Designing a minibinder against a WbqC family protein

The target is a WbqC family protein from a Calditrichota bacterium.

Target sequence: MSTFAASPPHYLPGIDFFYKMSRAQQFVIADDLIYRDKGRVNRTLIKNASGMQWLTVPVRHRRSERQWIRDVRIDTSRHWGQKHRKTLEVNYRYSPYFEYYVDAFAKIYEREWRYLLDLDLALIGLIRKALAITVPLQRSSSLDLAEGASEKIIDLAGKIGAGRYLASPEDANFLDPSRFQEAGVGLVYSDFHPRPYRQQFGDFMPGLSIVDLLFNEGPEAKWILLESEKE

Starting binder: REERRRERIAERAPSLARLFRETRALHARGGRGDTGRIKRLLDHLGYVVERLARQVRGDDPELRRALDELARAIAALFRRV

Here is the predicted structure of the unmutated complex.
Amino acid sequence: MSTFAASPPHYLPGIDFFYKMSRAQQFVIADDLIYRDKGRVNRTLIKNASGMQWLTVPVRHRRSERQWIRDVRIDTSRHWGQKHRKTLEVNYRYSPYFEYYVDAFAKIYEREWRYLLDLDLALIGLIRKALAITVPLQRSSSLDLAEGASEKIIDLAGKIGAGRYLASPEDANFLDPSRFQEAGVGLVYSDFHPRPYRQQFGDFMPGLSIVDLLFNEGPEAKWILLESEKE
Amino acid sequence: REERRRERIAERAPSLARLFRETRALHARGGRGDTGRIKRLLDHLGYVVERLARQVRGDDPELRRALDELARAIAALFRRV
């Protein structure tokens, strides 16, 4: 049967996010998970002259609050969009392909965004188009899934007609392989490995947002992504 | 694996040629503000094409010749910009 993958939405996701997406026949945005501070749902890493820099979308969320990702609201009292655009321009204006993409990103940042999920999905949509990734996307919140880490994914496989789950390596800590075997759902792990490419500001730095790859490599970004497999 | 890599290089070569032609067209339409952008694009294109030409080993002289021709065209335009 087909392979599917899933992830919470990420703000300007890393290369590993899109690598996993490119290896699946269906991809599910897990917007029915509880939001956690200091994850990747509202922030990403970019490169500057000193090293790595966080870009963080301000959200209306308190640590004591139990809140689904789909319900997280952006703190619109902050001019975060203009700040993020300027930061990207300052650090990437001399990248060979910055001007190739900048207008499309600007159109997204100029919109008023109430919910973090909607911003994340808009940016993911733009980026996957640039990478020629056509895998169908859907949201987990539309599917009324079972509780439990493994049980939720197994239920999802049944509801979307998929037979194999492609997990991120860090998911091994909370997935139970025996549950997958019992349900007849395959379980495999992404073999993503960072592939060096030319960056601004010196030597290659892994772990950055996909935008670093896009601005520096342009149409070649797709091939670097596809070649980011463990050998 | 080597066969897969050579197949990907052959698939990438037409798109690199198209990107070069688009960059050349941008230069021909020529606003003064575009010179830095054009040089950076040509520098990156030259880097990619040269790398791919080195990776084409042995058995595909037609692909190697196409990549070498493209590299020469890129270098020629870079000097003019």

All structures and outcomes here are model predictions that have not been checked by experiment.

The first variant changes R to K at position 12, L to Q at 16 and R to A at 51. In helix 1, R12 forms salt bridges with the target's E220 and E227 and lies against its W223, while L16 rests on E220. R51, in helix 2, has no steady contact. The combination is predicted to diminish binding sharply, and no reliable pose emerges. Lysine keeps the charge but lacks arginine's flat, forked tip, and glutamine is more polar than leucine, so either could unsettle this patch.

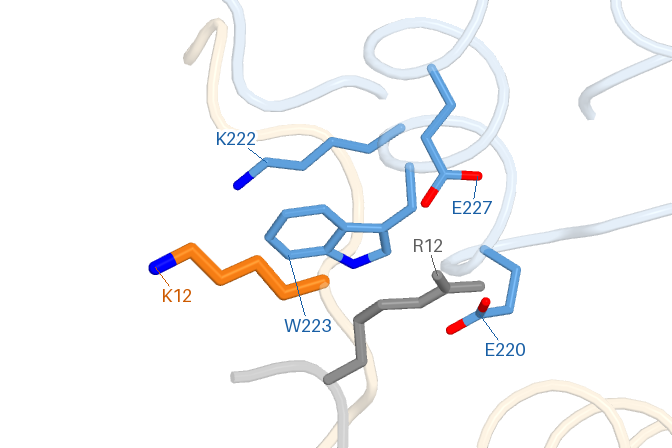
R to K at position 12 on the earlier pose, near the target's E220, W223 and E227, with the old side chain gray, the new one orange and target residues blue. Here and below, any dashes link polar atoms that lie close in one sampled model; the text goes by what most predictions agree on, which may be fewer bonds.

Again from the starting design come R to E at position 24 and H to N at 44. R24 has no lasting target contact. H44, in helix 2, touches the target's P96, Y97, E217 and E220, hydrogen bonding to Y97 and E217. This variant ranks worse. The binder adopts a different pose, with N44 hydrogen bonded to the target's W54 and M52 backbone, and E24 still free. Histidine may help hold the original placement.

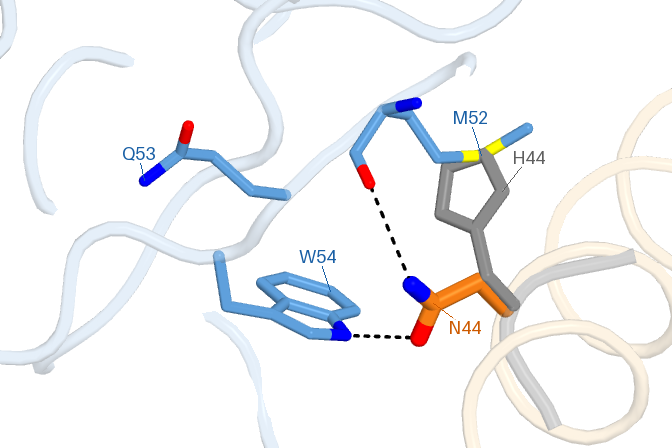
H to N at position 44, with the old binder laid onto the new pose beside the target's M52, Q53 and W54.

Next are L to F at position 19 and R to K at 37. L19, in helix 1, sits against the target's Y97 and P219, and R37, in helix 2, makes a salt bridge with its E99. The pair ranks far worse, with no dependable pose. Phenylalanine may be too bulky here, though the shorter lysine could also contribute.

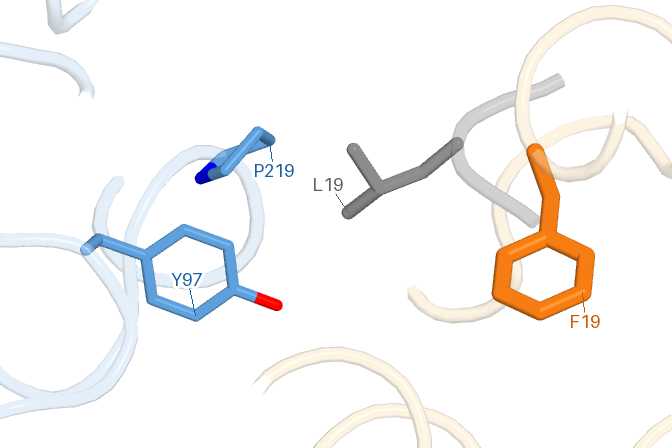
L to F at position 19 on the earlier pose, with the target's Y97 and P219.

Another variant has R to Q at position 8 and L to V at 19. R8, in helix 1, only grazes the target's W223, L226 and E227, while L19 contacts its Y97 and P219. Together they are predicted to boost binding, and this becomes the working design. Q8 settles against W223 and V19 keeps the P219 contact. The binder's E22 gains a hydrogen bond to the target's Y100, while H44 leaves E220. Smaller side chains may let helix 1 seat more comfortably, but the credit cannot be divided.

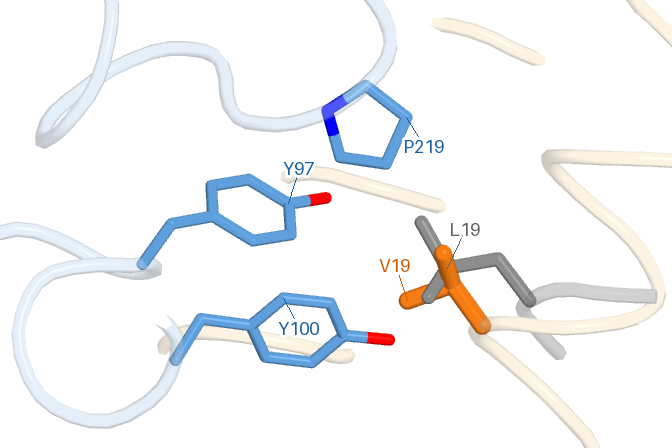
L to V at position 19, with the target's Y97, Y100 and P219.

On that background come Q to S at position 8, L to V at 16 and R to H at 37. The old residues lie against the target's W223, E220 and E99, respectively. Predicted binding is greatly diminished, and the model cannot place the binder with confidence. All three replacements are shorter and may fail to reach their partners.

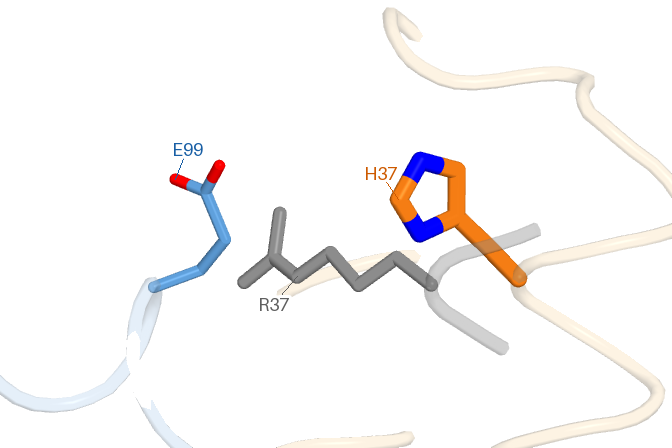
R to H at position 37 on the earlier pose, with the target's E99.

The next changes are A to R at position 10, V to Q at 48 and D to S at 68. Only V48, in helix 2, is in steady contact, touching the target's E220. The variant ranks better and becomes the working design. Q48 lies against the target's Y97 and E220 and hydrogen bonds to Y97 and E217, including the E217 backbone. R10 and S68 stay clear of the target.

Nearby, the binder's H44 shifts from the target's Y97 toward R198, D43 loses its salt bridge to R198, and V19 meets Y97. The binder's R4 also comes near the target's like-charged R23. Glutamine's reach and its ability to both donate and accept hydrogen bonds make it the likeliest contributor, although it is not tested alone.

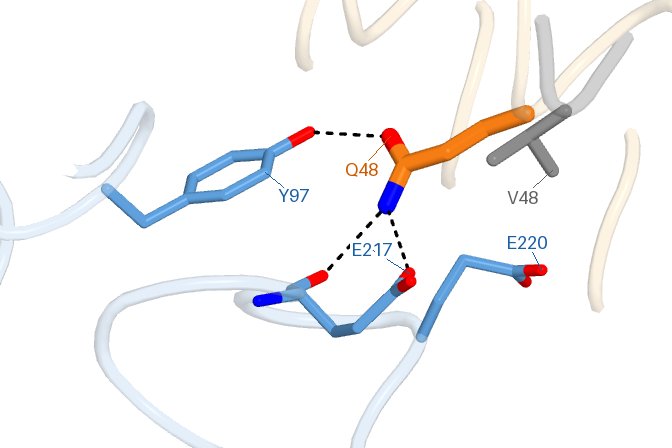
V to Q at position 48, with the target's Y97, E217 and E220.

H to N at position 44 is now paired with G to P at 58, in a loop without target contacts. In the working design, H44 touches the target's P96 and R198 and hydrogen bonds to its N216 backbone. The pair is predicted to diminish binding. N44 meets P96 and Y97 and hydrogen bonds to R198, but the N216 bond is gone. Despite some gains elsewhere, the binder's R51 loses the salt bridges it has by now formed with the target's E217 and E220. Those losses could matter, as could proline stiffening the loop.

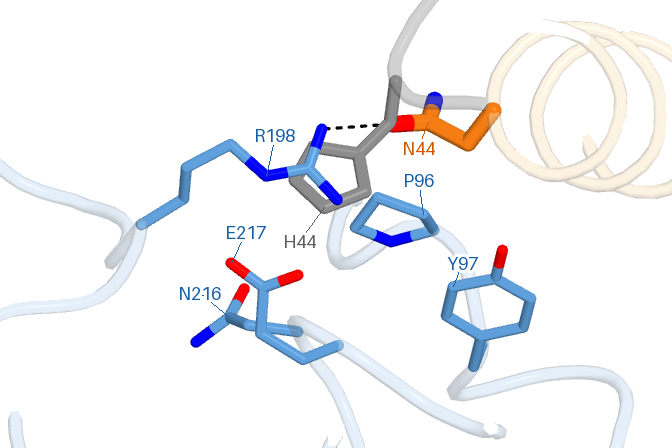
H to N at position 44, with the target's P96, Y97, R198, N216 and E217.

The following variant has E to A at position 7, in helix 1, and A to D at 76, in helix 3. Neither old residue has a steady target contact. It ranks about the same, so the working design stays. The new residues make no contact either, which probably explains the tolerance.

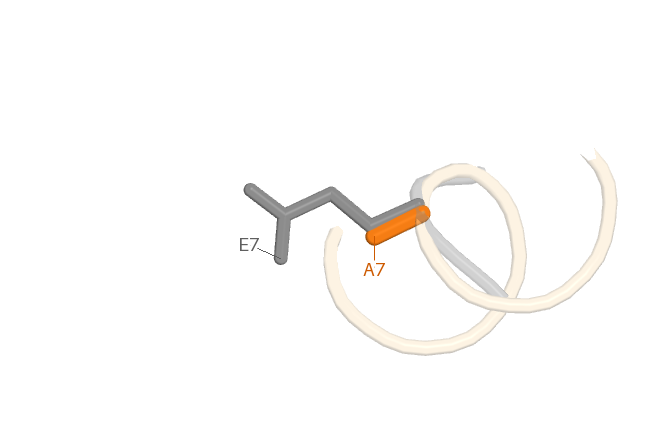
E to A at position 7, with no target residue close enough to draw.

E to R at position 3 then joins H to N at 44. E3 is off the interface, while H44 contacts the target's P96, R198 and N216. The result ranks much worse. R3 finds no partner, and N44 again trades the N216 bond for one to R198. The binder's L16 slips from the target's E220 to P219, V19 leaves Y97, and R40 loses its hydrogen bond to the Y94 backbone. This suggests a shift affecting both contacting helices.

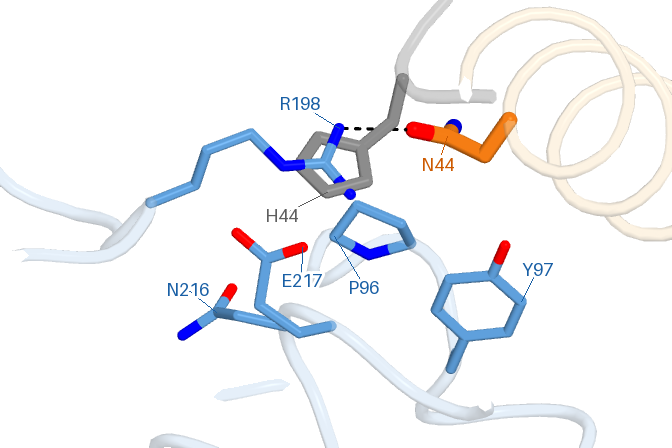
H to N at position 44 beside the target's P96, Y97, R198, N216 and E217.

Another set combines H to F at position 27, H to N at 44 and A to D at 76. Only H44 engages the target, at P96, R198 and N216. These changes are predicted to diminish binding substantially. F27 and D76 make no contact. N44 hydrogen bonds to the target's Y97 and R198, but the binder's R40 loses the Y94 backbone and its R51 loses E217. Since D76 was tolerated earlier, the other two changes are the stronger suspects.

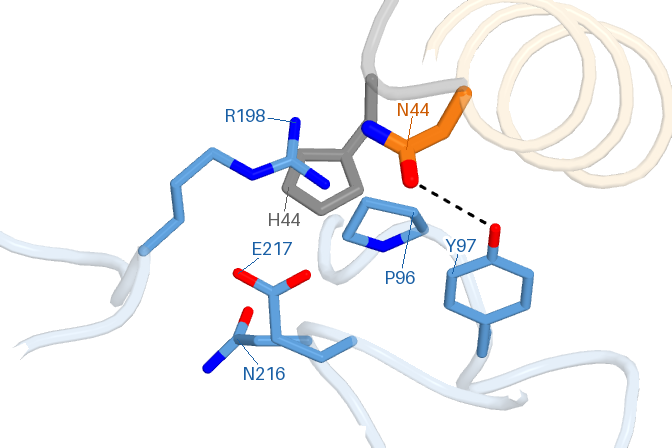
The target's P96, Y97, R198, N216 and E217 around H to N at position 44.

Next, R to E at position 4 accompanies H to N at 44. R4, in helix 1, forms a salt bridge with the target's E229 while sitting near its R23, and H44 has its P96, R198 and N216 contacts. This ranks far worse. E4 has no steady partner, so the charge reversal gives up E229 without gaining R23. N44 bonds to Y97 and R198, and the binder's R40 and R51 again lose Y94 and E217. Both changes may carry a cost.

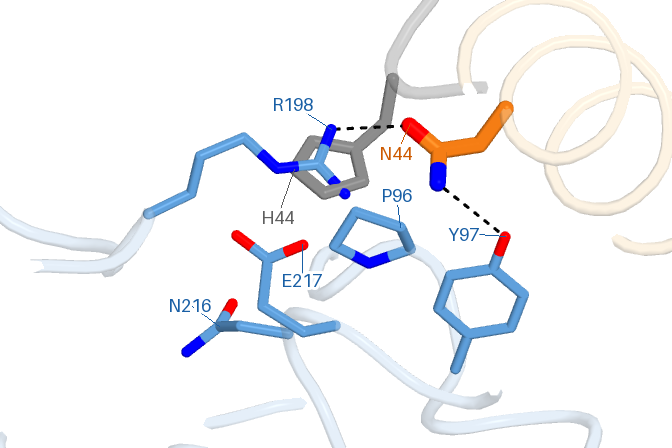
H to N at position 44, shown with the target's P96, Y97, R198, N216 and E217.

R to S at position 29, which has no steady contact, is also tried with H to N at 44, which replaces the residue touching the target's P96, R198 and N216. Binding is predicted to diminish. S29 stays free, and N44 keeps only P96. The binder's D43 regains the target's R198 and its R51 touches I224, apparently too little to compensate.

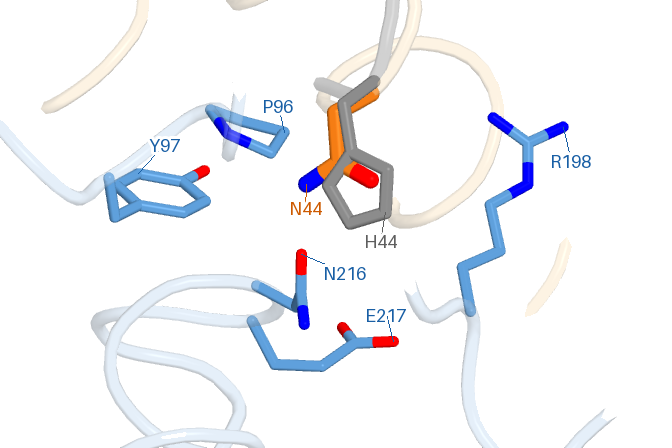
H to N at position 44 among the target's P96, Y97, R198, N216 and E217.

The next variant changes S to R at position 15, R to K at 37 and L to Y at 41. S15, in helix 1, brushes the target's P219. In helix 2, R37 pairs with the target's E99 and L41 lies against its P96 and Y97. It ranks worse. R15 only skims P219 and W223, and K37 preserves the salt bridge. Y41 keeps P96 and hydrogen bonds to E99 but gives up Y97, while the binder's R40 loses its Y94 backbone bond. Leucine may fit this nonpolar patch better than the larger tyrosine.

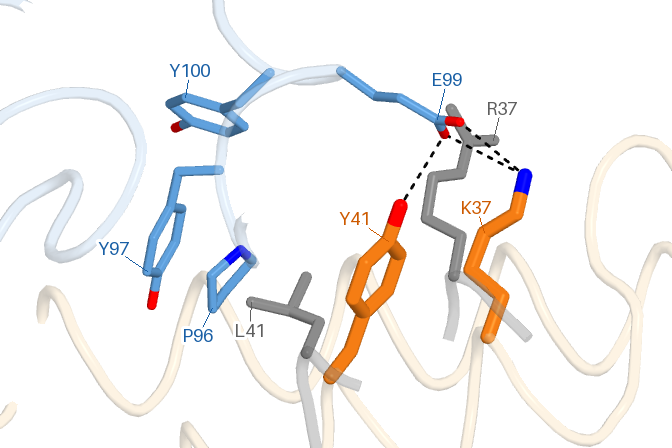
L to Y at position 41 and R to K at 37, with the target's P96, Y97, E99 and Y100.

H to N at position 44 also appears with R to A at 54. H44 contacts the target's P96, R198 and N216, whereas R54 has no steady partner. The model ranks this worse. A54 stays free, and N44 touches P96 and hydrogen bonds to Y97. The binder's L16 leaves E220 and its R40 loses the Y94 backbone bond. Asparagine is never tested alone, but its recurrence in poorer variants suggests that histidine's ring and N216 bond suit this site better.

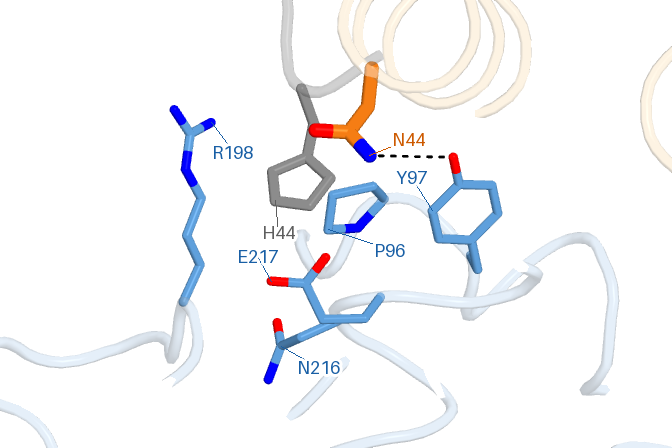
H to N at position 44 near the target's P96, Y97, R198, N216 and E217.

Then come R to N at position 4, H to Y at 44 and Q to H at 48. R4 pairs with the target's E229, H44 contacts its P96, R198 and N216, and Q48 engages its Y97, E217 and E220. The set is predicted to diminish binding severely, leaving no trustworthy pose. Bulkier rings on adjacent helical turns may crowd the site and disrupt its hydrogen bonds, while position 4 loses its charge.

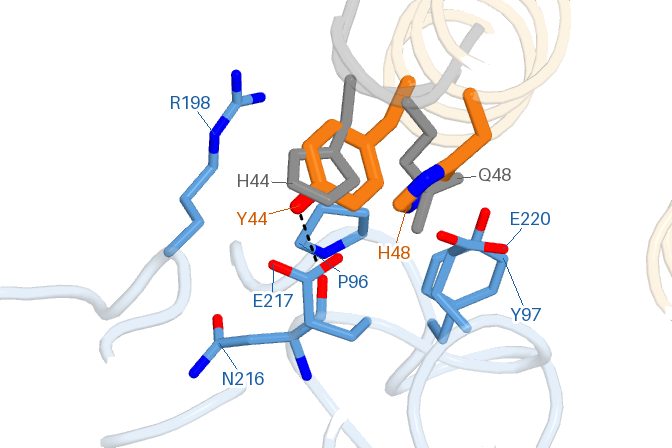
H to Y at position 44 and Q to H at 48 on the earlier pose, with the target's P96, Y97, R198, N216, E217 and E220.

A further variant has R to V at position 40 and Y to F at 47, both in helix 2. R40 lies along the target's Y94 and hydrogen bonds to its backbone, and Y47 rests against its R198. The pair ranks worse. F47 keeps R198, whereas V40 touches P96 instead of Y94. Valine's side chain cannot donate a hydrogen bond, making it the more likely cause.

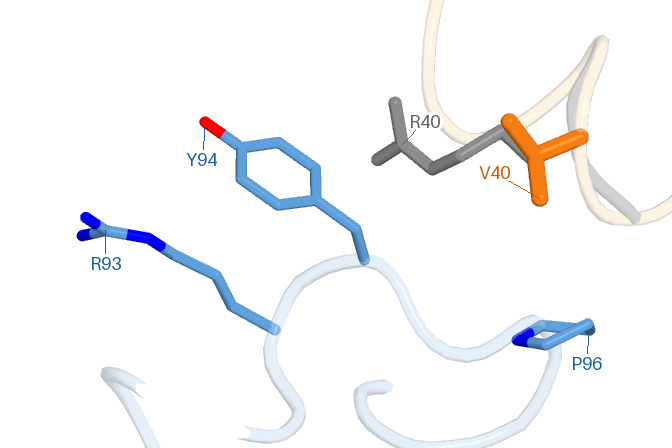
R to V at position 40, with the target's R93, Y94 and P96.

In helix 1, R to E at position 4 is combined with Q to R at 8 and V to P at 19. The old residues contact the target's E229, its W223, and its Y97 and P219, respectively. Predicted binding is much diminished, and no convincing pose is found. Proline probably distorts the helix, although the other changes also remove features of the working design.

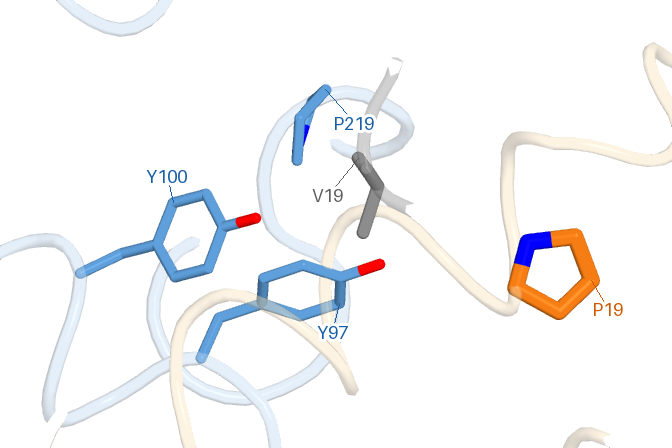
V to P at position 19 on the earlier pose, with the target's Y97, Y100 and P219.

The best design overall carries R to Q at position 8, A to R at 10, L to V at 19, V to Q at 48 and D to S at 68. It ranks far better than the start, and its interface is predicted with confidence.

Final binder: REERRREQIRERAPSLARVFRETRALHARGGRGDTGRIKRLLDHLGYQVERLARQVRGDDPELRRALSELARAIAALFRRV

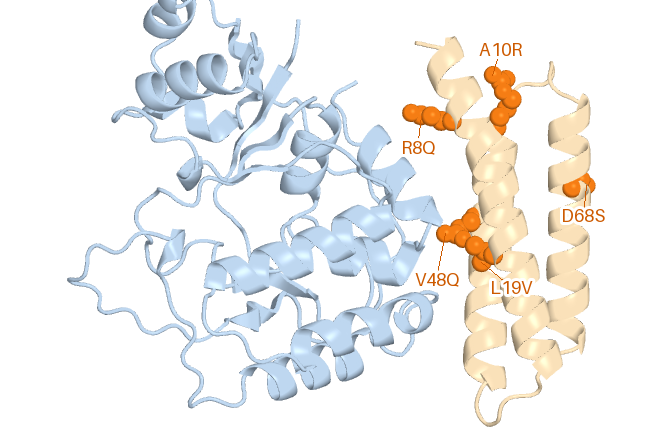
The final complex, with the target pale blue, the binder pale orange and side chains that differ from the start as orange spheres.

The predictions favor a binder that offers this target positive charges for its glutamates and modest nonpolar side chains for its prolines and tyrosines, though every change was tested alongside others. On helix 1, that means arginine at 12 for the target's E220 and E227, arginine at 4 for E229, and Q8, E11 and R12 against W223. Leucine at 16 rests on E220, a compact valine at 19 meets Y97 and P219, and glutamate at 22 hydrogen bonds to Y100.

On helix 2, they favor a positive residue at 37 for the target's E99, arginine at 40 for the Y94 backbone, leucine at 41 for P96 and Y97, and an aromatic ring at 47 for R198. Histidine at 44 and glutamine at 48 supply hydrogen bonds around the target's N216, E217 and Y97, with arginine at 51 pairing with E217 and E220. The predictions argue against asparagine at 44, bulkier rings at 19, 41, 44 or 48, proline within helix 1, and trimming side chains that already reach the target.